The starting design was a nanobody of 124 residues set against a bacterial MoaF-like domain-containing protein.

Target sequence: MPTIEYMASNTPSPYVFPAVGNLYEVDYGGDLLVRLEFHSISSLTIYGMKGKYKDFVETVKIEVTPLRQDVFMVAWQEENQTTVVHVEDFGKGVIYANITKPGNEFMRIEGPFRRVE

Starting nanobody: QVQLQESGGGLVQAGGSLRLSCTVSGRTDRAGAIGWFRQAAGKGREFVAAMTLSAGITYHTDSVKGRFTISKDSAKNTMYLQMNSLKPEDTAVYYCAHFNFRGYLNREEDYDNWGQGTQVTVSS

Predicted complex (target, then binder):
């Protein structure tokens, strides 16, 4: 698993990341339907549910940064060097994703998300 | 390292049932998966079914949907493949395997540890 380098001032946030222990589903449209299982504030498993990513699974180390009440930035790097930054808005129920793939392919996508079960 | 051992293979008549077990030992990752593959004589190894260890999400190849069920007993570190309505075409050596942390659950190259296999023979 790739390592995240995180460098910041040590100011703790009062906002608690609400996703730990839960499974979510995000619909980015088309065939891009993804499930997200947050094991901890540092660990996430991503499940592809449709299209070319159907049956794809990857577990990544994540860094969670609270931005404001109900809004969190989540960042990680995948084994193939894809980098992902989410803004997860639990108040609006929307995830915004910035994805840079190897070969300088850049995607900006967003979709509604919901807790599964 | 993860080690896997299959059991429960044998000879069964068409239409019958058999339950395979995969006992997992060694270091297990909560976020992993166990898959079942099979290899008929003279053919390549093909995906049958998989289950993720934490979320319990199950996957089946189309030819076994509705006939095969994958389940787990976390207390015994054991995964099961229940095979019902067996056909002669299901005859193969069945392998269980441990999924790496990244890849497609139906691709054998994305599994990093394999059992030795158990023979299933379905007679007509």
């Amino acid at each position: 698993m790739p390592t995240i380098e995180y460098m910041a001032s040590n100011t703790p946030s009062p906002y608690v990341f609400p996703a730990v222990g839960n499974l979510y589903e995000v619909d980015y449209g088309g065939d891009l339907l993804v499930r997200l299982e947050f094991h901890s504030i540092s660990s996430l498993t991503i499940y592809g549910m449709k299209g070319k990513y159907k049956d794809f699974v990857e577990t990544v180390k994540i860094e969670v940064t609270p931005l404001r009440q109900d809004v969190f930035m989540v960042a990680w790097q995948e084994e193939n060097q894809t980098t992902v930054v989410h803004v997860e808005d639990f108040g609006k129920g929307v995830i915004y994703a910035n994805i840079t793939k190897p070969g300088n392919e850049f995607m900006r996508i967003e979709g509604p998300f919901r807790r599964v079960e | 390292q993860v080690q896997l051992q299959e059991s429960g293979g044998g000879l069964v008549q068409a239409g019958g049932s058999l339950r395979l077990s995969c006992t997992v030992s060694g270091r297990t990752d909560r976020a992993g998966a166990i898959g079942w593959f099979r290899q008929a004589a003279g053919k390549g190894r093909e995906f049958v079914a998989a289950m993720t260890l934490s979320a319990g999400i199950t996957y089946h190849t189309d030819s076994v949907k509705g006939r095969f069920t994958i389940s787990k007993d976390s207390a015994k570190n054991t995964m099961y493949l229940q095979m019902n309505s067996l056909k002669p075409e299901d005859t193969a050596v069945y392998y269980c395997a441990h999924f790496n942390f990244r890849g497609y659950l139906n691709r054998e190259e994305d599994y990093d540890n394999w059992g030795q296999g158990t023979q299933v023979t379905v007679s007509s």

Residues are numbered sequentially along each chain, without an antibody numbering scheme. All structures and binding changes described here were computed, and none was observed in an experiment.

The nanobody's third binding loop, CDR3, lay along a strand of the target, where the backbones of its Phe101, Gly103 and Leu105 formed hydrogen bonds with the backbones of target Thr59, Val57 and Asp55, respectively. Binder Phe99 and Leu105 rested against target Val57, while binder Arg102 and Tyr104 flanked target Phe56 and reached toward nearby loops. In CDR2, Thr52 and Ile57 met target Tyr47, Ser54 hydrogen-bonded to target Glu37, and Tyr59 touched target Asp55. From CDR1, Ala31 contacted target His39 and Thr59. This design was the first baseline, the best design so far, on which each variant was built and against which it was judged.

## Variant 1: position 54

Changing serine 54 to proline in CDR2 was predicted to be damaging. Proline has no hydroxyl, so the serine's hydrogen bond to target Glu37 gave way to simple packing against Glu37 and His39. The backbone of binder Ala55 gained a hydrogen bond to Glu37, but binder Tyr104 lost contact with target Tyr53. A rigid, nonpolar ring may have suited this polar patch poorly, and the serine was kept.

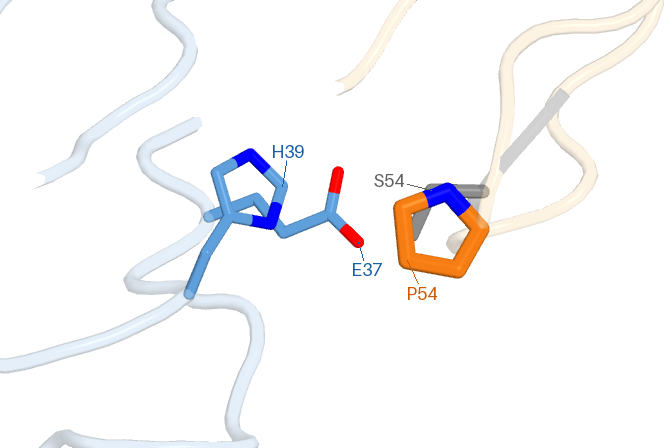
Serine 54 to proline beside target Glu37 and His39, with the old side chain in gray, the new one in orange and target residues in blue. In every panel, a dashed line is a polar contact in that particular model; only those that persist from model to model count as bonds in the text.

## Variant 2: position 57

The edit of isoleucine 57 to glycine, also in CDR2, brought a large predicted loss. The isoleucine had lain against the aromatic ring of target Tyr47, and glycine left no side chain to cover it. The variant could not be placed reliably on the target, so the explanation is an inference: a hydrophobic contact was probably lost, and the loop may have loosened. The baseline stood.

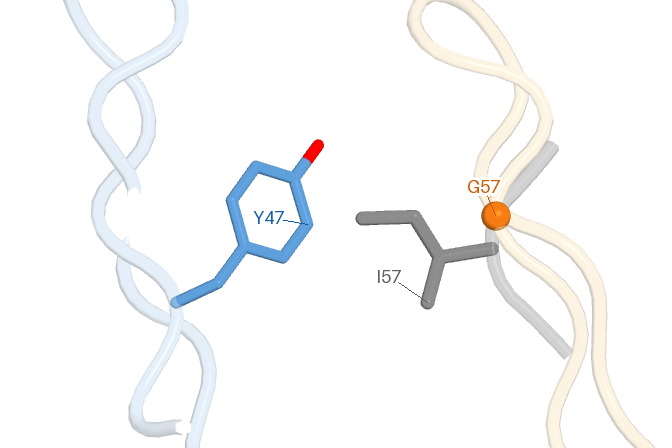
Isoleucine 57 to glycine, shown with target Tyr47.

## Variant 3: positions 52 and 54

With threonine 52 to phenylalanine and serine 54 to valine, the nanobody was predicted to bind much more weakly. No dependable model of the complex emerged. A phenyl ring may have been too bulky for the place threonine occupied against target Tyr47, and valine could not supply the serine's hydrogen bond to target Glu37. Either edit could have been responsible, and neither was retained.

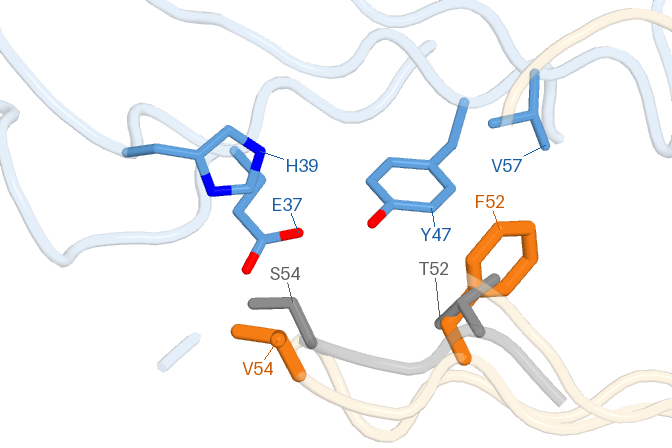
Threonine 52 to phenylalanine and serine 54 to valine, with target Glu37, His39, Tyr47 and Val57.

## Variant 4: positions 101 and 103

Predicted affinity decreased sharply when phenylalanine 101 to glycine was combined with glycine 103 to histidine. Both CDR3 residues had paired with the target strand through their backbones, and Phe101 had also touched target Met1 and Glu79. The variant's position on the target was uncertain. Added flexibility at 101 or added bulk at 103 could have disturbed the pairing, and both edits were discarded.

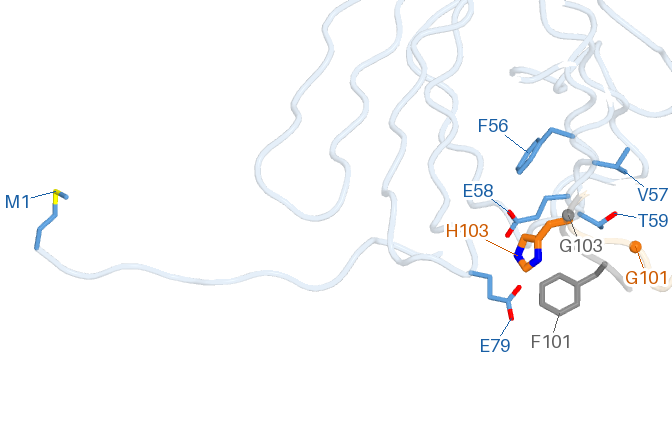
Phenylalanine 101 to glycine and glycine 103 to histidine, near target Phe56, Val57, Glu58, Thr59 and Glu79.

## Variant 5: position 101

Phenylalanine 101 to valine was predicted to be tolerated, with essentially no change in binding. The smaller side chain gave up the contacts with target Met1 and Glu79, but the backbone hydrogen bond to target Thr59 survived. This suggested that the main chain mattered more here than the aromatic ring. With nothing gained, the baseline kept its phenylalanine.

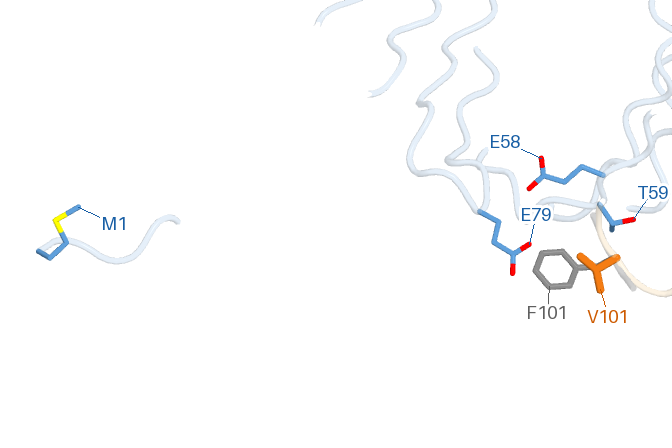
Phenylalanine 101 to valine, with target Met1, Glu58, Thr59 and Glu79.

## Variant 6: position 103

Glycine 103 to tyrosine was predicted to be severely damaging, and it left the binding arrangement unresolved. The glycine had hydrogen-bonded to the backbone of target Val57 in the middle of the paired stretch. Glycine can fit tight spaces and adopt backbone angles that other residues resist, and tyrosine may have failed on either count. The result also made the histidine in variant 4 a plausible culprit. Glycine stayed.

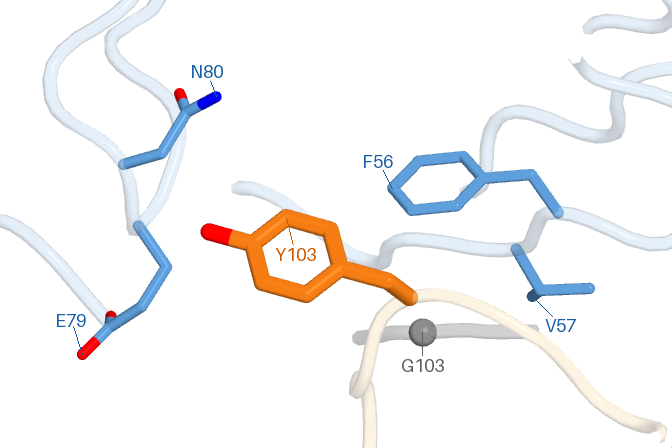
Glycine 103 to tyrosine, laid onto the baseline's pose near target Phe56, Val57, Glu79 and Asn80.

## Variant 7: position 57

A large predicted loss followed the edit of isoleucine 57 to valine. Valine is also branched and hydrophobic, and is only one carbon smaller, yet no convincing placement was found for this variant. Together with the glycine result, this suggested that the full reach of isoleucine was needed to cover target Tyr47, although the contacts alone do not explain so large an effect. The isoleucine was retained.

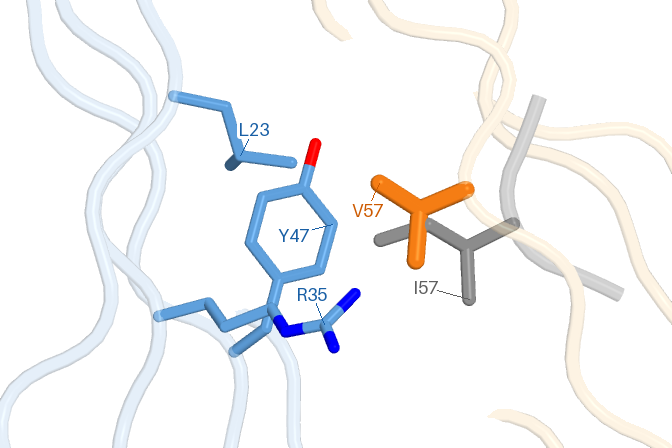
Binder isoleucine 57 to valine, with target Leu23, Arg35 and Tyr47.

## Variant 8: positions 105 and 112

Leucine 105 to valine together with aspartate 112 to alanine, both in CDR3, was predicted to be advantageous. Like the leucine, Val105 hydrogen-bonded to the backbone of target Asp55 and rested on target Val57. Position 112 had no persistent contact with the target before or after. Elsewhere, the backbone of binder Ala55 gained a hydrogen bond to target Glu37.

Valine favors extended backbones and may have steadied the strand pairing, while removing the aspartate may have eased repulsion from an acidic target surface. Neither edit was tested alone, so the credit could not be assigned. Both entered the new baseline.

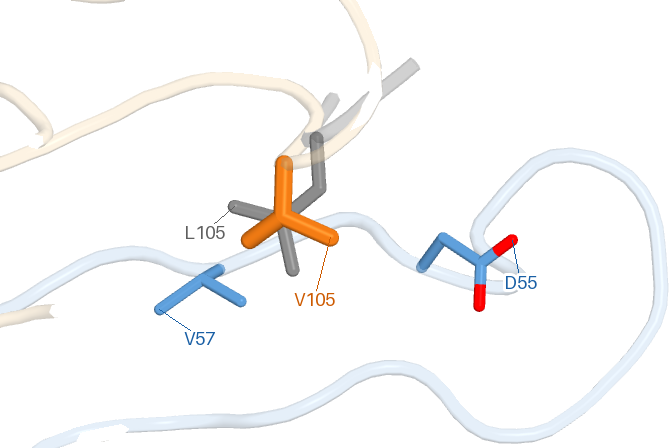
Leucine 105 to valine, beside target Asp55 and Val57.

## Variant 9: position 59

After tyrosine 59 to phenylalanine in CDR2, the nanobody was predicted to bind more weakly. The ring still lay against target Asp55, so the contacts offered no clear reason. The missing hydroxyl may have made a better neighbor for the charged aspartate and surrounding water, though it had shown no hydrogen bond to the target. Tyrosine remained.

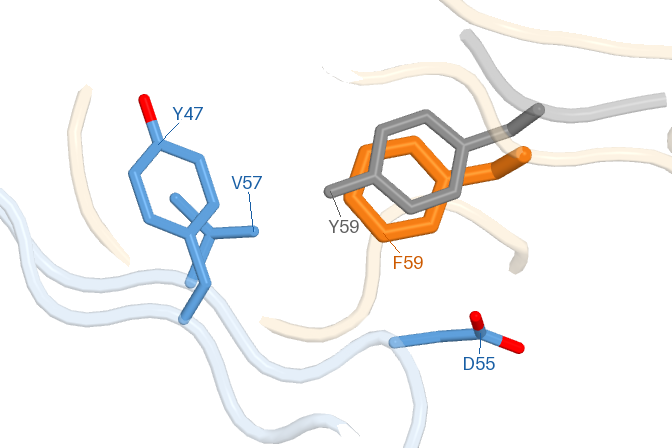
Tyrosine 59 to phenylalanine, with target Tyr47, Asp55 and Val57.

## Variant 10: positions 57 and 104

Pairing isoleucine 57 to arginine with tyrosine 104 to aspartate decreased predicted affinity greatly, and the complex could not be modelled with confidence. Arginine put a charge where isoleucine had covered target Tyr47. Aspartate removed a tyrosine that had packed against target Phe56 and hydrogen-bonded to the backbone of target Lys52, and it introduced negative charge near target Asp55. Either edit might have been enough, and both were dropped.

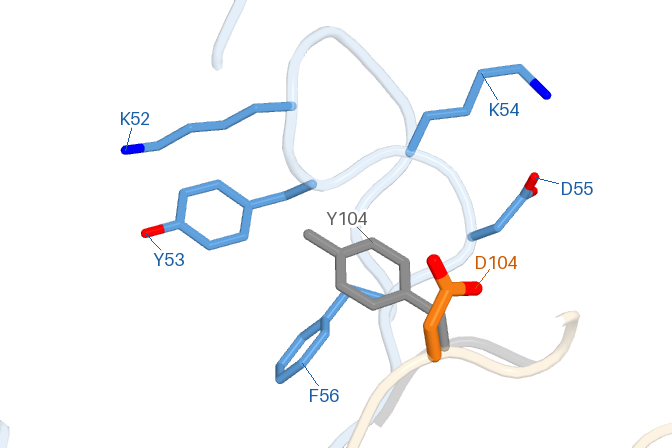
Tyrosine 104 to aspartate, laid onto the baseline's pose beside target Lys52, Tyr53, Asp55 and Phe56.

## Variant 11: position 99

For phenylalanine 99 to tyrosine in CDR3, the predicted loss was large. The phenylalanine had sat against the nonpolar side chain of target Val57, whereas the variant had no trustworthy placement. The added hydroxyl may have been crowded, or buried without a hydrogen-bonding partner. The baseline was unchanged.

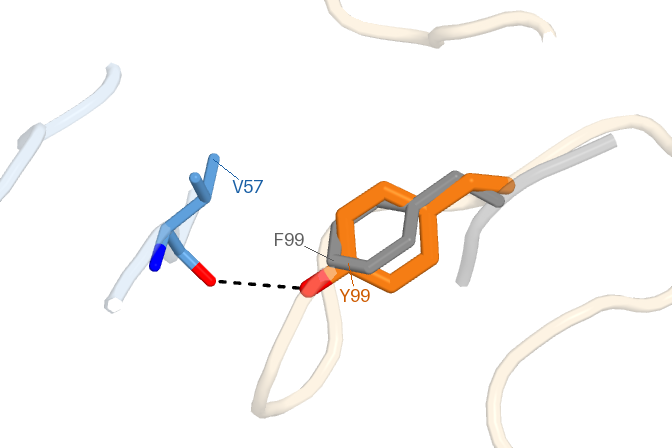
Phenylalanine 99 to tyrosine, next to target Val57.

## Variant 12: position 102

Arginine 102 to lysine in CDR3 was predicted to be highly damaging. The arginine had formed a salt bridge with target Glu58 while packing against it and against target Phe56, Glu79 and Asn80. Lysine preserved the charge, but its variant yielded no reliable complex. The site probably depended on arginine's longer reach and flat guanidinium group, which can both stack and donate hydrogen bonds in several directions. Arginine was kept.

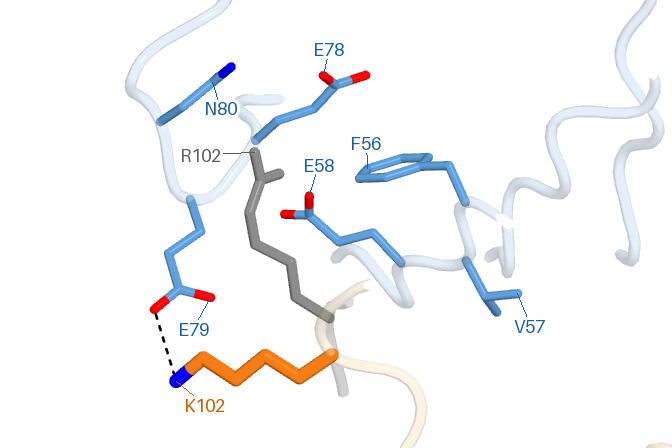
Arginine 102 to lysine, among target Phe56, Glu58, Glu78, Glu79 and Asn80.

## Variant 13: positions 103 and 104

The variant with glycine 103 to leucine and tyrosine 104 to asparagine was predicted to bind far more weakly, with no clear position on the target. Leucine again added bulk where glycine had paired with target Val57, and asparagine lacked the ring that had met target Phe56. Because an edit at 103 alone had already caused a large predicted loss, this result said little about 104 itself. Neither edit was carried forward.

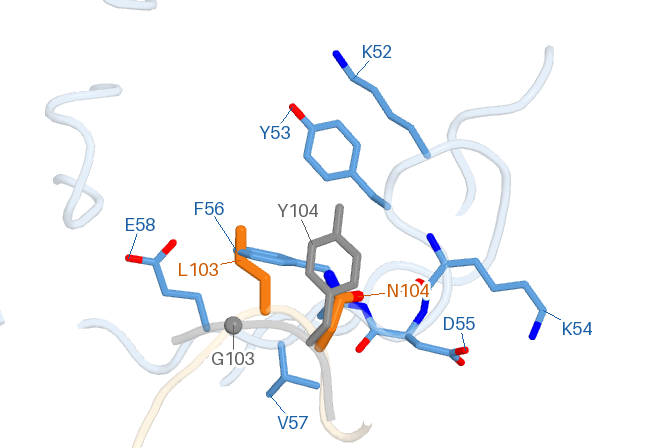
Glycine 103 to leucine and tyrosine 104 to asparagine, laid onto the baseline's pose along target Lys52 to Glu58.

## Variant 14: position 54

Serine 54 to glutamate gave a predicted gain. The serine's hydrogen bond to target Glu37 disappeared, and the longer glutamate instead packed against target His39 and hydrogen-bonded to it. This placed a negative charge close to Glu37, normally an unfavorable arrangement, but the histidine contact apparently outweighed it. Neither proline nor valine could have offered such a side-chain hydrogen bond. Glu54 joined the baseline.

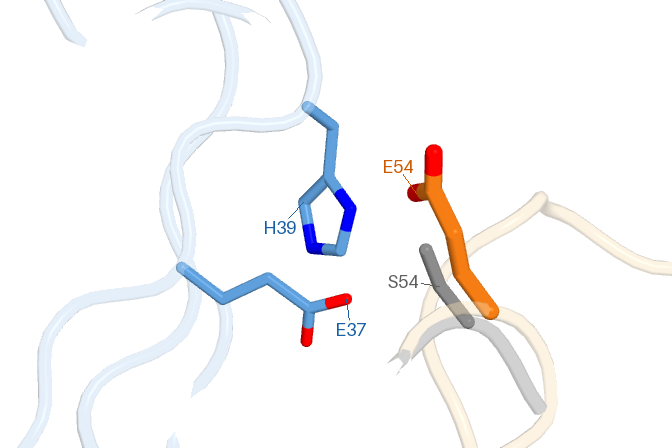
Serine 54 to glutamate, with target Glu37 and His39.

## Variant 15: position 52

Predicted affinity increased with threonine 52 to alanine. The alanine still touched target Tyr47, while binder Ala55 gained packing against target Leu23 and Tyr47, and binder Val105 against target Asp55. In exchange, binder Glu54 lost its contacts with target His39, and binder Arg30 lost a hydrogen bond to that residue's backbone. The smaller side chain probably let CDR2 settle onto the hydrophobic surface, a reading consistent with the large predicted loss when phenylalanine occupied this position in variant 3. The edit was kept.

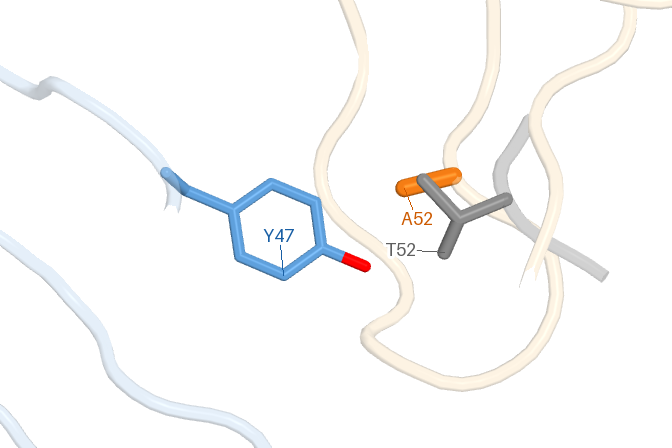
Threonine 52 to alanine, against target Tyr47.

## The resulting design

Variant 15 was the best design overall. It carried threonine 52 to alanine, serine 54 to glutamate, leucine 105 to valine and aspartate 112 to alanine. It was predicted to bind much more tightly than the starting nanobody, and its interface was modelled with confidence.

Final nanobody: QVQLQESGGGLVQAGGSLRLSCTVSGRTDRAGAIGWFRQAAGKGREFVAAMALEAGITYHTDSVKGRFTISKDSAKNTMYLQMNSLKPEDTAVYYCAHFNFRGYVNREEDYANWGQGTQVTVSS

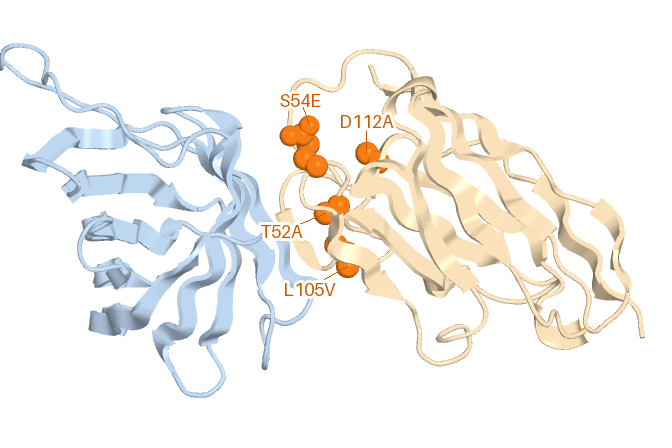
The final complex, with the target in pale blue, the nanobody in pale orange and side chains that differ from the start as orange spheres.

Against this target, the predictions favored a CDR3 whose backbone at 101, 103 and 105 paired with the target strand from Asp55 to Thr59. Position 103 called for glycine, whereas 101 accepted valine as well as phenylalanine. Around that pairing, they favored Phe99 against target Val57 and Arg102 at target Glu58 and Phe56. Tyr104, also on Phe56, and Val105 belonged to the best design, but neither position was tested by a single edit.

In CDR2, the predictions favored close nonpolar packing around target Tyr47 and Leu23, supplied by a small residue at 52, Ala55 and the full side chain of Ile57. Tyrosine was preferred at 59 and glutamate at 54, although the glutamate's contact with target His39 did not persist in the final model. The edits to avoid were bulk at 103 and probably 52, proline at 54, a shorter side chain at 57, and the seemingly conservative exchanges of lysine for Arg102, tyrosine for Phe99 and phenylalanine for Tyr59.